The target is a putative bacterial transcriptional regulator of the MerR family.

Target sequence: MKIGELSKRTGVSVRMLRYYETEGLLQPRRTASGYRDYDAAEIRTVERIKLLGSGGMTLATIREFLPCVRGEGPVFEPCDELRTVLHEQIRLADQKAEKLAQSRRILRNFLREIEPP

Starting binder sequence: SKAIALLEQAIFILRTAPEEIEAAKELIRRAVARFDDIDLGGDEDAEKEREQAKQAAEQELQSEEPKIVLSIAEILLDYAKDAVAKQARHHHQ

In silico complex, binder last:
Amino acid sequence: MKIGELSKRTGVSVRMLRYYETEGLLQPRRTASGYRDYDAAEIRTVERIKLLGSGGMTLATIREFLPCVRGEGPVFEPCDELRTVLHEQIRLADQKAEKLAQSRRILRNFLREIEPP
Amino acid sequence: SKAIALLEQAIFILRTAPEEIEAAKELIRRAVARFDDIDLGGDEDAEKEREQAKQAAEQELQSEEPKIVLSIAEILLDYAKDAVAKQARHHHQ
Repeated sequence: MKIGELSKRTGVSVRMLRYYETEGLLQPRRTASGYRDYDAAEIRTVERIKLLGSGGMTLATIREFLPCVRGEGPVFEPCDELRTVLHEQIRLADQKAEKLAQSRRILRNFLREIEPP
Repeated sequence: SKAIALLEQAIFILRTAPEEIEAAKELIRRAVARFDDIDLGGDEDAEKEREQAKQAAEQELQSEEPKIVLSIAEILLDYAKDAVAKQARHHHQ
């Protein structure tokens, strides 16, 4: 399929797909005419890049674990490094969540103090 | 547009004085904040692209590598130029 169809199927803009290629996350084959040719594996790869990015990973980090990202599903042993990175990302997200929860508690307490009895 | 000017300034800093990466990042954040000023005419695909550009900026500005910050700044500049050009054609037709 061409880049426009990949964009439609994944919901990722053509501009971002080109950025993924520039950063080494996509390596499409070329047709005899020189056009980029993507297959169904690229759909899964783009969807995983998009998911990991929305979870806070940079493209550079995703690139380091590209074999795990390009697989058809989680493969137990080959993805140990990605599991370690994911655990750290979850820990960082938990810290942010605790800061937000503390902020909510502080604001609720302040609001209670200024509301009439 | 102010978004384009801010991104051009950030790119200049990253190319000439990459040690000033945090100043460049601040200019990029200000530019991204101005993306909402661009009238997309209710185009859902354009709205999704804006959202993706903002997310990419938030994601990649976590980097301490000037080369990565430069790469995202260049993509955002390309986006902003295209978006402003589309707005201008819409408003003059």

All structures and outcomes here are computed predictions, and none has been confirmed by experiment.

Round 1 makes the substitution Glu60→Tyr in helix 3 of the starting binder, the first baseline. The glutamate lies against the target's Tyr19 and Leu59, hydrogen bonding to Tyr19 and to the Leu59 backbone. Predicted affinity falls sharply. The variant has no reliable placement on the target, so its contacts cannot be read, but a rigid aromatic ring probably cannot reproduce the glutamate's hydrogen bond geometry.

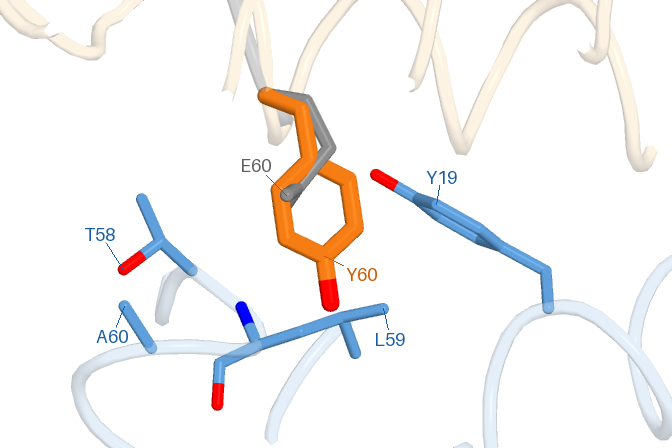
Glu60→Tyr overlaid on the baseline pose, with the old side chain gray, the new one orange, and target residues including Tyr19 and Leu59 blue. Here and below, any dashes link polar atoms that lie close in one sampled model; the discussion ignores those that don't recur across predictions.

Round 2 tries Ser71→Trp in helix 4, where the serine only grazes the target's Tyr19 and Glu23. The variant is predicted to bind far more weakly, and no dependable complex emerges. Light contact need not mean spare room, and tryptophan may simply be too large here.

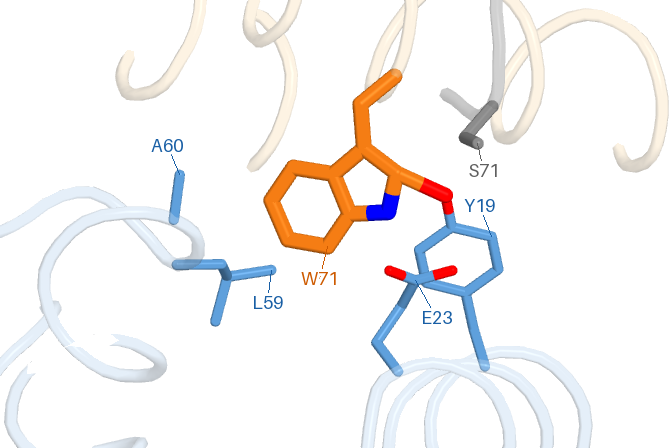
Ser71→Trp beside target Tyr19, Glu23 and Leu59.

In round 3, Glu49→Gln alters a helix 3 residue that rests on the target's Ser13 and forms a salt bridge with its Arg15. Predicted binding is greatly reduced, and the binder's position becomes uncertain. Glutamine keeps nearly the same shape but is neutral, which suggests that the negative charge is what matters.

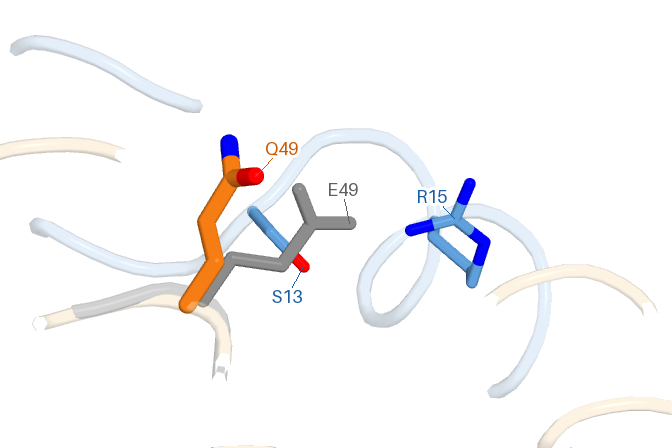
Glu49→Gln overlaid on the baseline pose, with target Ser13 and Arg15.

Round 4 tests Asp78→Trp, replacing a helix 4 aspartate that also forms a salt bridge with target Arg15. The substitution is computed to be strongly unfavorable. There is no trustworthy arrangement to inspect, and lost charge, added bulk or both could be responsible.

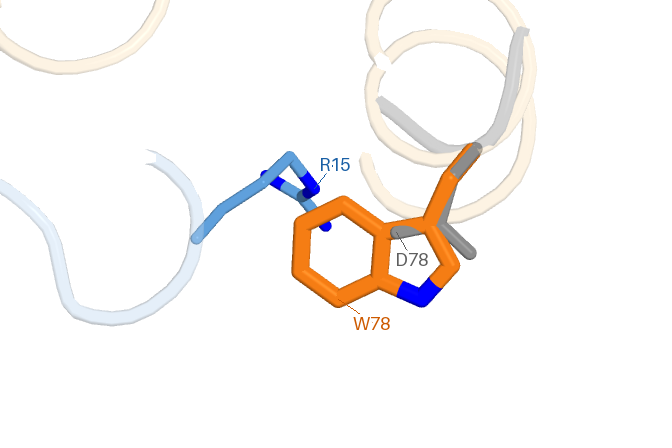
Asp78→Trp overlaid on the baseline pose, with target Arg15.

Round 5, still working from the starting design, makes Ala53→Met in helix 3. The alanine has no consistent contact with the target. Predicted affinity rises, and this variant becomes the baseline. Met53 reaches the target's Arg15 and Met16, so its long, flexible side chain probably covers nonpolar surface that a methyl group cannot. Even arginine offers such surface, along the carbon chain beneath its charged tip.

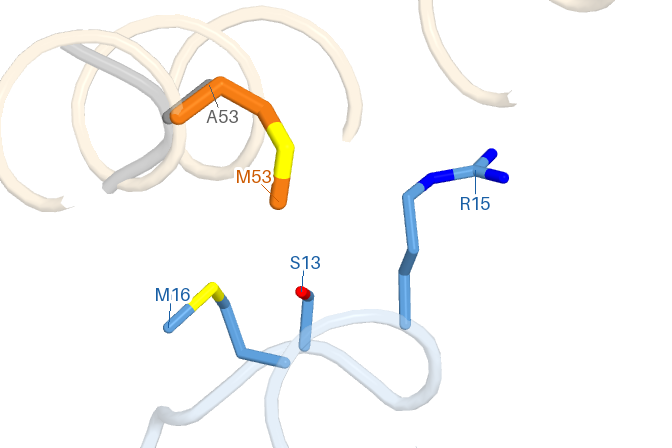
Ala53→Met beside target Ser13, Arg15 and Met16.

Round 6 combines Gln52→Arg + Glu60→Pro in helix 3. Gln52 hydrogen bonds to the target backbone at Gly11 and Ser13, while Glu60 still engages target Tyr19 and Leu59. Predicted binding is much reduced, with no convincing docked structure. Proline tends to disrupt a helix, and arginine cannot accept a hydrogen bond as glutamine's amide can, but the two effects cannot be separated.

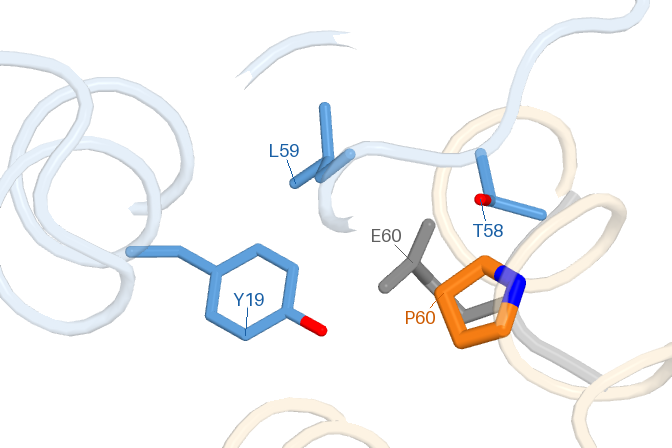
Glu60→Pro overlaid on the baseline pose, with target Tyr19, Thr58 and Leu59.

Round 7 pairs Gln52→Arg + Asp78→Phe, changing the same backbone-binding glutamine and one acidic partner of target Arg15. Predicted affinity falls steeply, and the complex cannot be placed with confidence. Losing the salt bridge is a plausible cause, in line with round 4, although Arg52 may contribute.

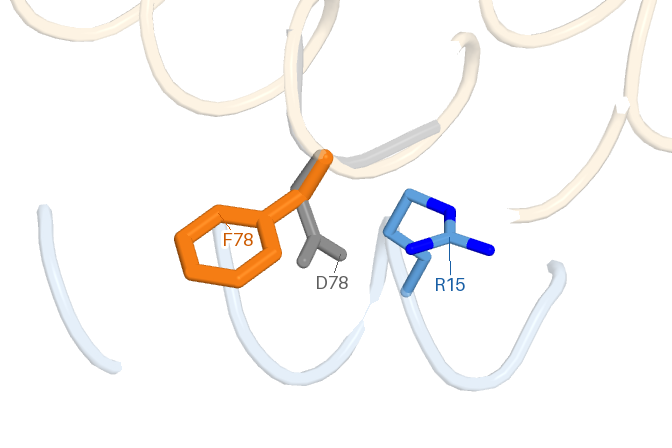
Asp78→Phe overlaid on the baseline pose, with target Arg15.

In round 8, Glu49→Arg reverses the charge of the residue that meets target Ser13 and Arg15. The change is computed to be highly unfavorable and leaves the binding mode unresolved. Repulsion between the two arginines is likely, though round 3 suggests that removing the negative charge is already enough.

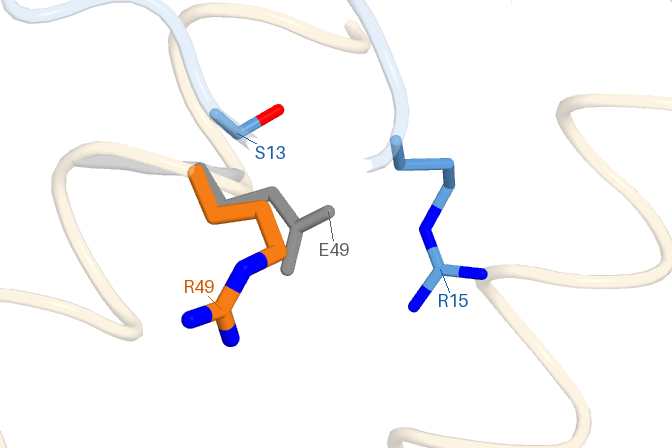
Glu49→Arg overlaid on the baseline pose, with target Ser13 and Arg15.

Round 9 introduces Ala56→Leu + Ile75→Leu. Ala56 in helix 3 touches target Met16, and Ile75 in helix 4 lies against target Arg15 and Tyr19. The variant is predicted to bind more tightly, so both leucines join Met53 in the baseline.

Leu56 now spans the target's Met16, Tyr19 and Leu59, while Leu75 keeps the isoleucine's partners. Elsewhere, binder Gln52 gains contact with target Met16, binder Gln59 with target Gly53, and binder Gln62 hydrogen bonds to the backbone of target Gly56. Better filling of a hydrophobic patch by Leu56 is an attractive explanation, but neither substitution is tested alone. Binder Glu60 also loses its hydrogen bond and packing with target Tyr19, so those interactions appear dispensable in this setting.

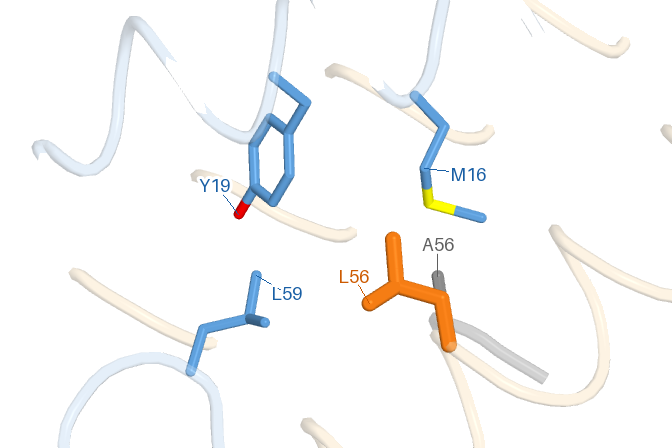
Ala56→Leu beside target Met16, Tyr19 and Leu59.

Round 10 applies Leu75→Pro to the leucine resting on target Arg15 and Tyr19. Predicted affinity falls. Of those two partners, Pro75 keeps only Tyr19. Binder Gln59 gains a hydrogen bond to the backbone of target Gly53, but binder Gln52, Leu56 and Gln62 lose their respective contacts with target Met16, Leu59 and Gly56. Proline's short reach and its strain on helix 4 may shift the whole binding face.

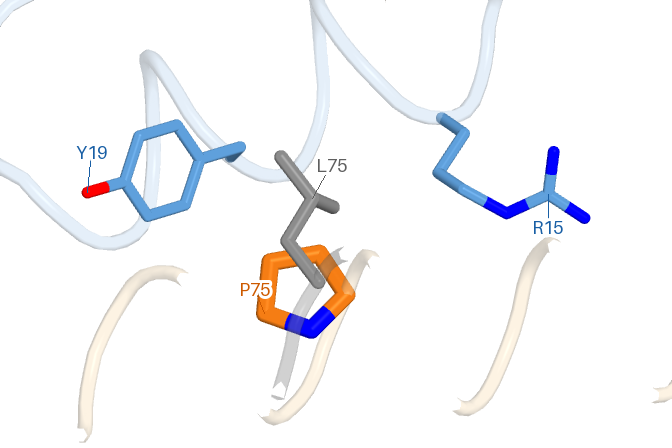
Leu75→Pro beside target Arg15 and Tyr19.

Round 11 makes Gln62→Ser + Leu75→Met. Gln62 in helix 3 hydrogen bonds to the backbone of target Gly56, and Leu75 covers target Arg15 and Tyr19. Together they are computed to be unfavorable. Met75 retains both partners, whereas Ser62 loses the hydrogen bond and merely brushes target Thr58. Serine is probably too short, although a cost from methionine cannot be excluded.

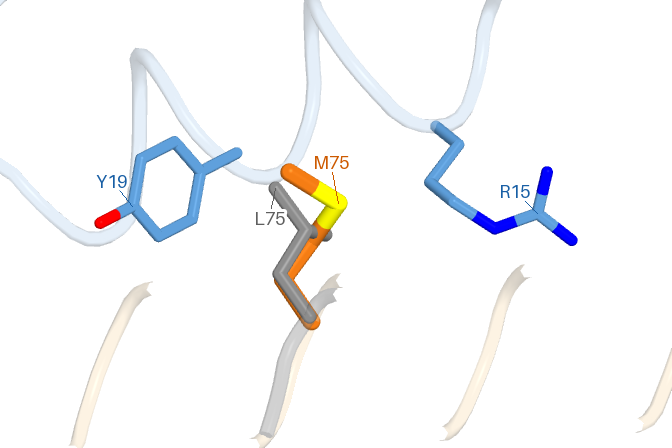
Leu75→Met beside target Arg15 and Tyr19.

Round 12 tries Glu49→Tyr. In this baseline the glutamate sits against target Ser13 and Arg15, with a hydrogen bond to the first and a salt bridge to the second. The variant is predicted to bind much more weakly and has no well-defined position on the target. Tyrosine can hydrogen bond, but that apparently does not make up for the missing charge.

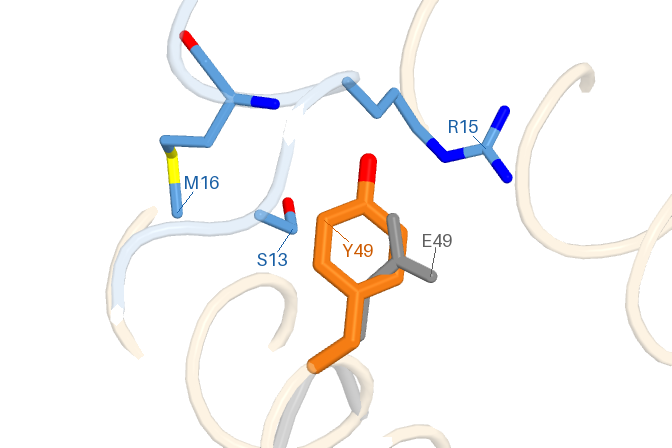
Glu49→Tyr overlaid on the baseline pose, with target Ser13, Arg15 and Met16.

In round 13, Ser71→Leu replaces a serine that now hydrogen bonds to target Tyr19 and Glu23. Predicted binding is reduced. Leucine has no hydroxyl to make those bonds and only skims both residues. Taken with the tryptophan of round 2, this suggests that the site suits a small polar side chain.

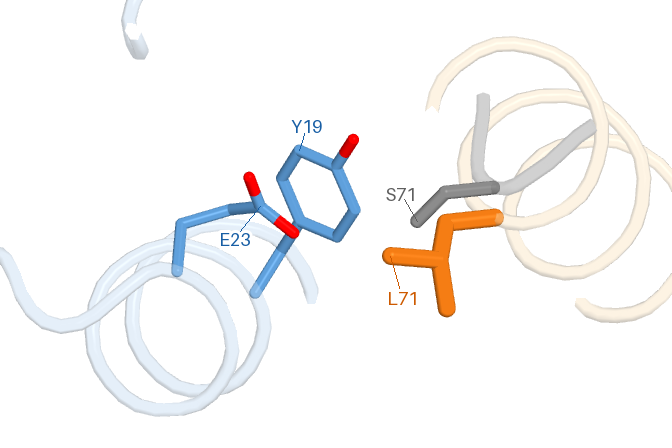
Ser71→Leu beside target Tyr19 and Glu23.

Round 14 combines Leu56→Val + Tyr79→Asp. Leu56 contacts target Met16, Tyr19 and Leu59, and Tyr79 in helix 4 leans on target Arg15. Predicted affinity falls a long way, with no reliable structure to show why. Valine is shorter and less suited to a helix than leucine, and aspartate gives up the aromatic surface beside the arginine. Either could be responsible, and an extra negative charge does not rescue the pair.

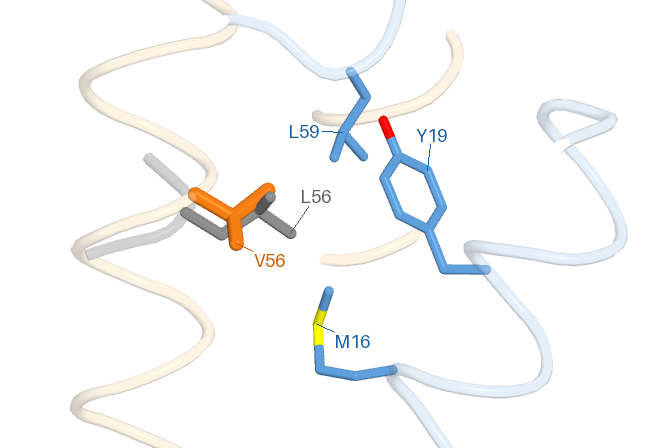
Leu56→Val beside target Met16, Tyr19 and Leu59.

Round 15 tests Gln59→Asn in helix 3. The glutamine touches target Gly53 and Met57 and hydrogen bonds to the Met57 backbone. Predicted binding is improved, and Asn59 enters the baseline. It hydrogen bonds to the target backbone at both Gly53 and Met57 while nestling against Gly56 and Met57. Binder Gln55 also gains contact with target Ser54, though binder Met53 loses touch with target Met16. The same amide on a shorter stalk seems to fit this stretch of backbone better.

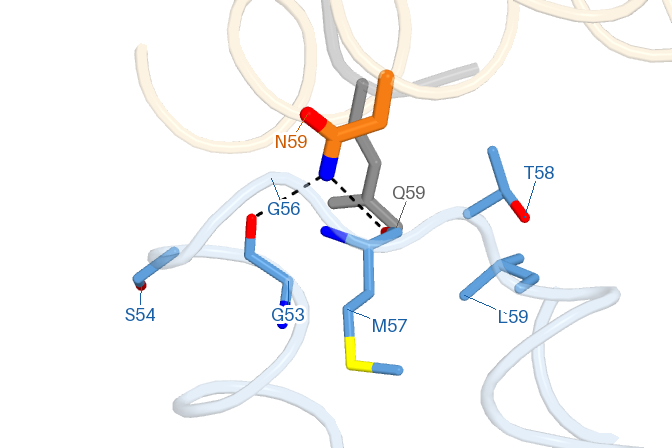
Gln59→Asn beside target Gly53, Ser54, Gly56 and Met57.

Round 16 makes Glu49→Tyr in the updated baseline, where the glutamate still hydrogen bonds to target Ser13 and pairs with target Arg15. Predicted affinity falls sharply. Tyr49 rests on Ser13 but makes neither the hydrogen bond nor the salt bridge, and binder Gln55 loses target Ser54. Every replacement tried at position 49 removes the carboxylate, which is the simplest explanation for their shared outcome.

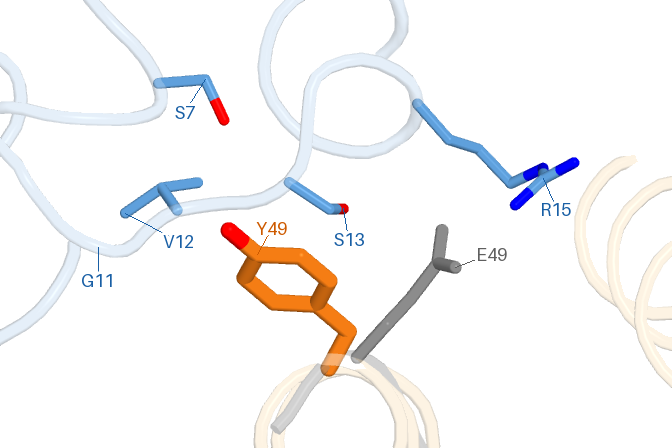
Glu49→Tyr beside target Gly11, Val12, Ser13 and Arg15.

The best design overall is that of round 15, carrying Ala53→Met + Ala56→Leu + Gln59→Asn + Ile75→Leu. It is predicted to bind far more tightly than the start, and its interface is modelled with confidence.

Final binder sequence: SKAIALLEQAIFILRTAPEEIEAAKELIRRAVARFDDIDLGGDEDAEKEREQMKQLAENELQSEEPKIVLSIAELLLDYAKDAVAKQARHHHQ

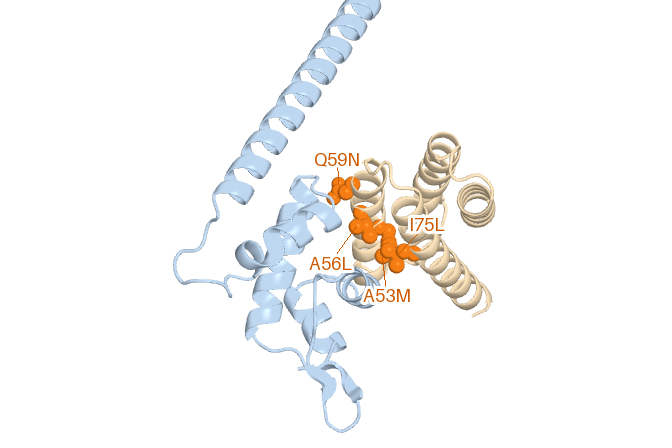
The whole final complex, with the target pale blue, the binder pale orange, and side chains that differ from the start as orange spheres.

The predictions favor a binder whose helices 3 and 4 surround the target's Arg15 with both negative charge and packing surface. Binder Glu49, Asp78 and Asp82 supply the salt bridges, with the clearest evidence for Glu49 and no direct test of Asp82. Binder Met53, Leu75 and Tyr79 lie against the same arginine. Nearby, leucine at binder position 56, favored together with Leu75, covers the hydrophobic patch of target Met16, Tyr19 and Leu59.

Around this center, the predictions favor polar side chains of the right length to reach the target's backbone: binder Gln52 to Gly11 and Ser13, Asn59 to Gly53 and Met57, Glu60 to Leu59, and Gln62 to Gly56. Binder position 71 does best as a small serine beside target Tyr19. The predictions argue against removing the acids at 49 or 78, putting bulky residues at 60 or 71, and placing proline in either contact helix.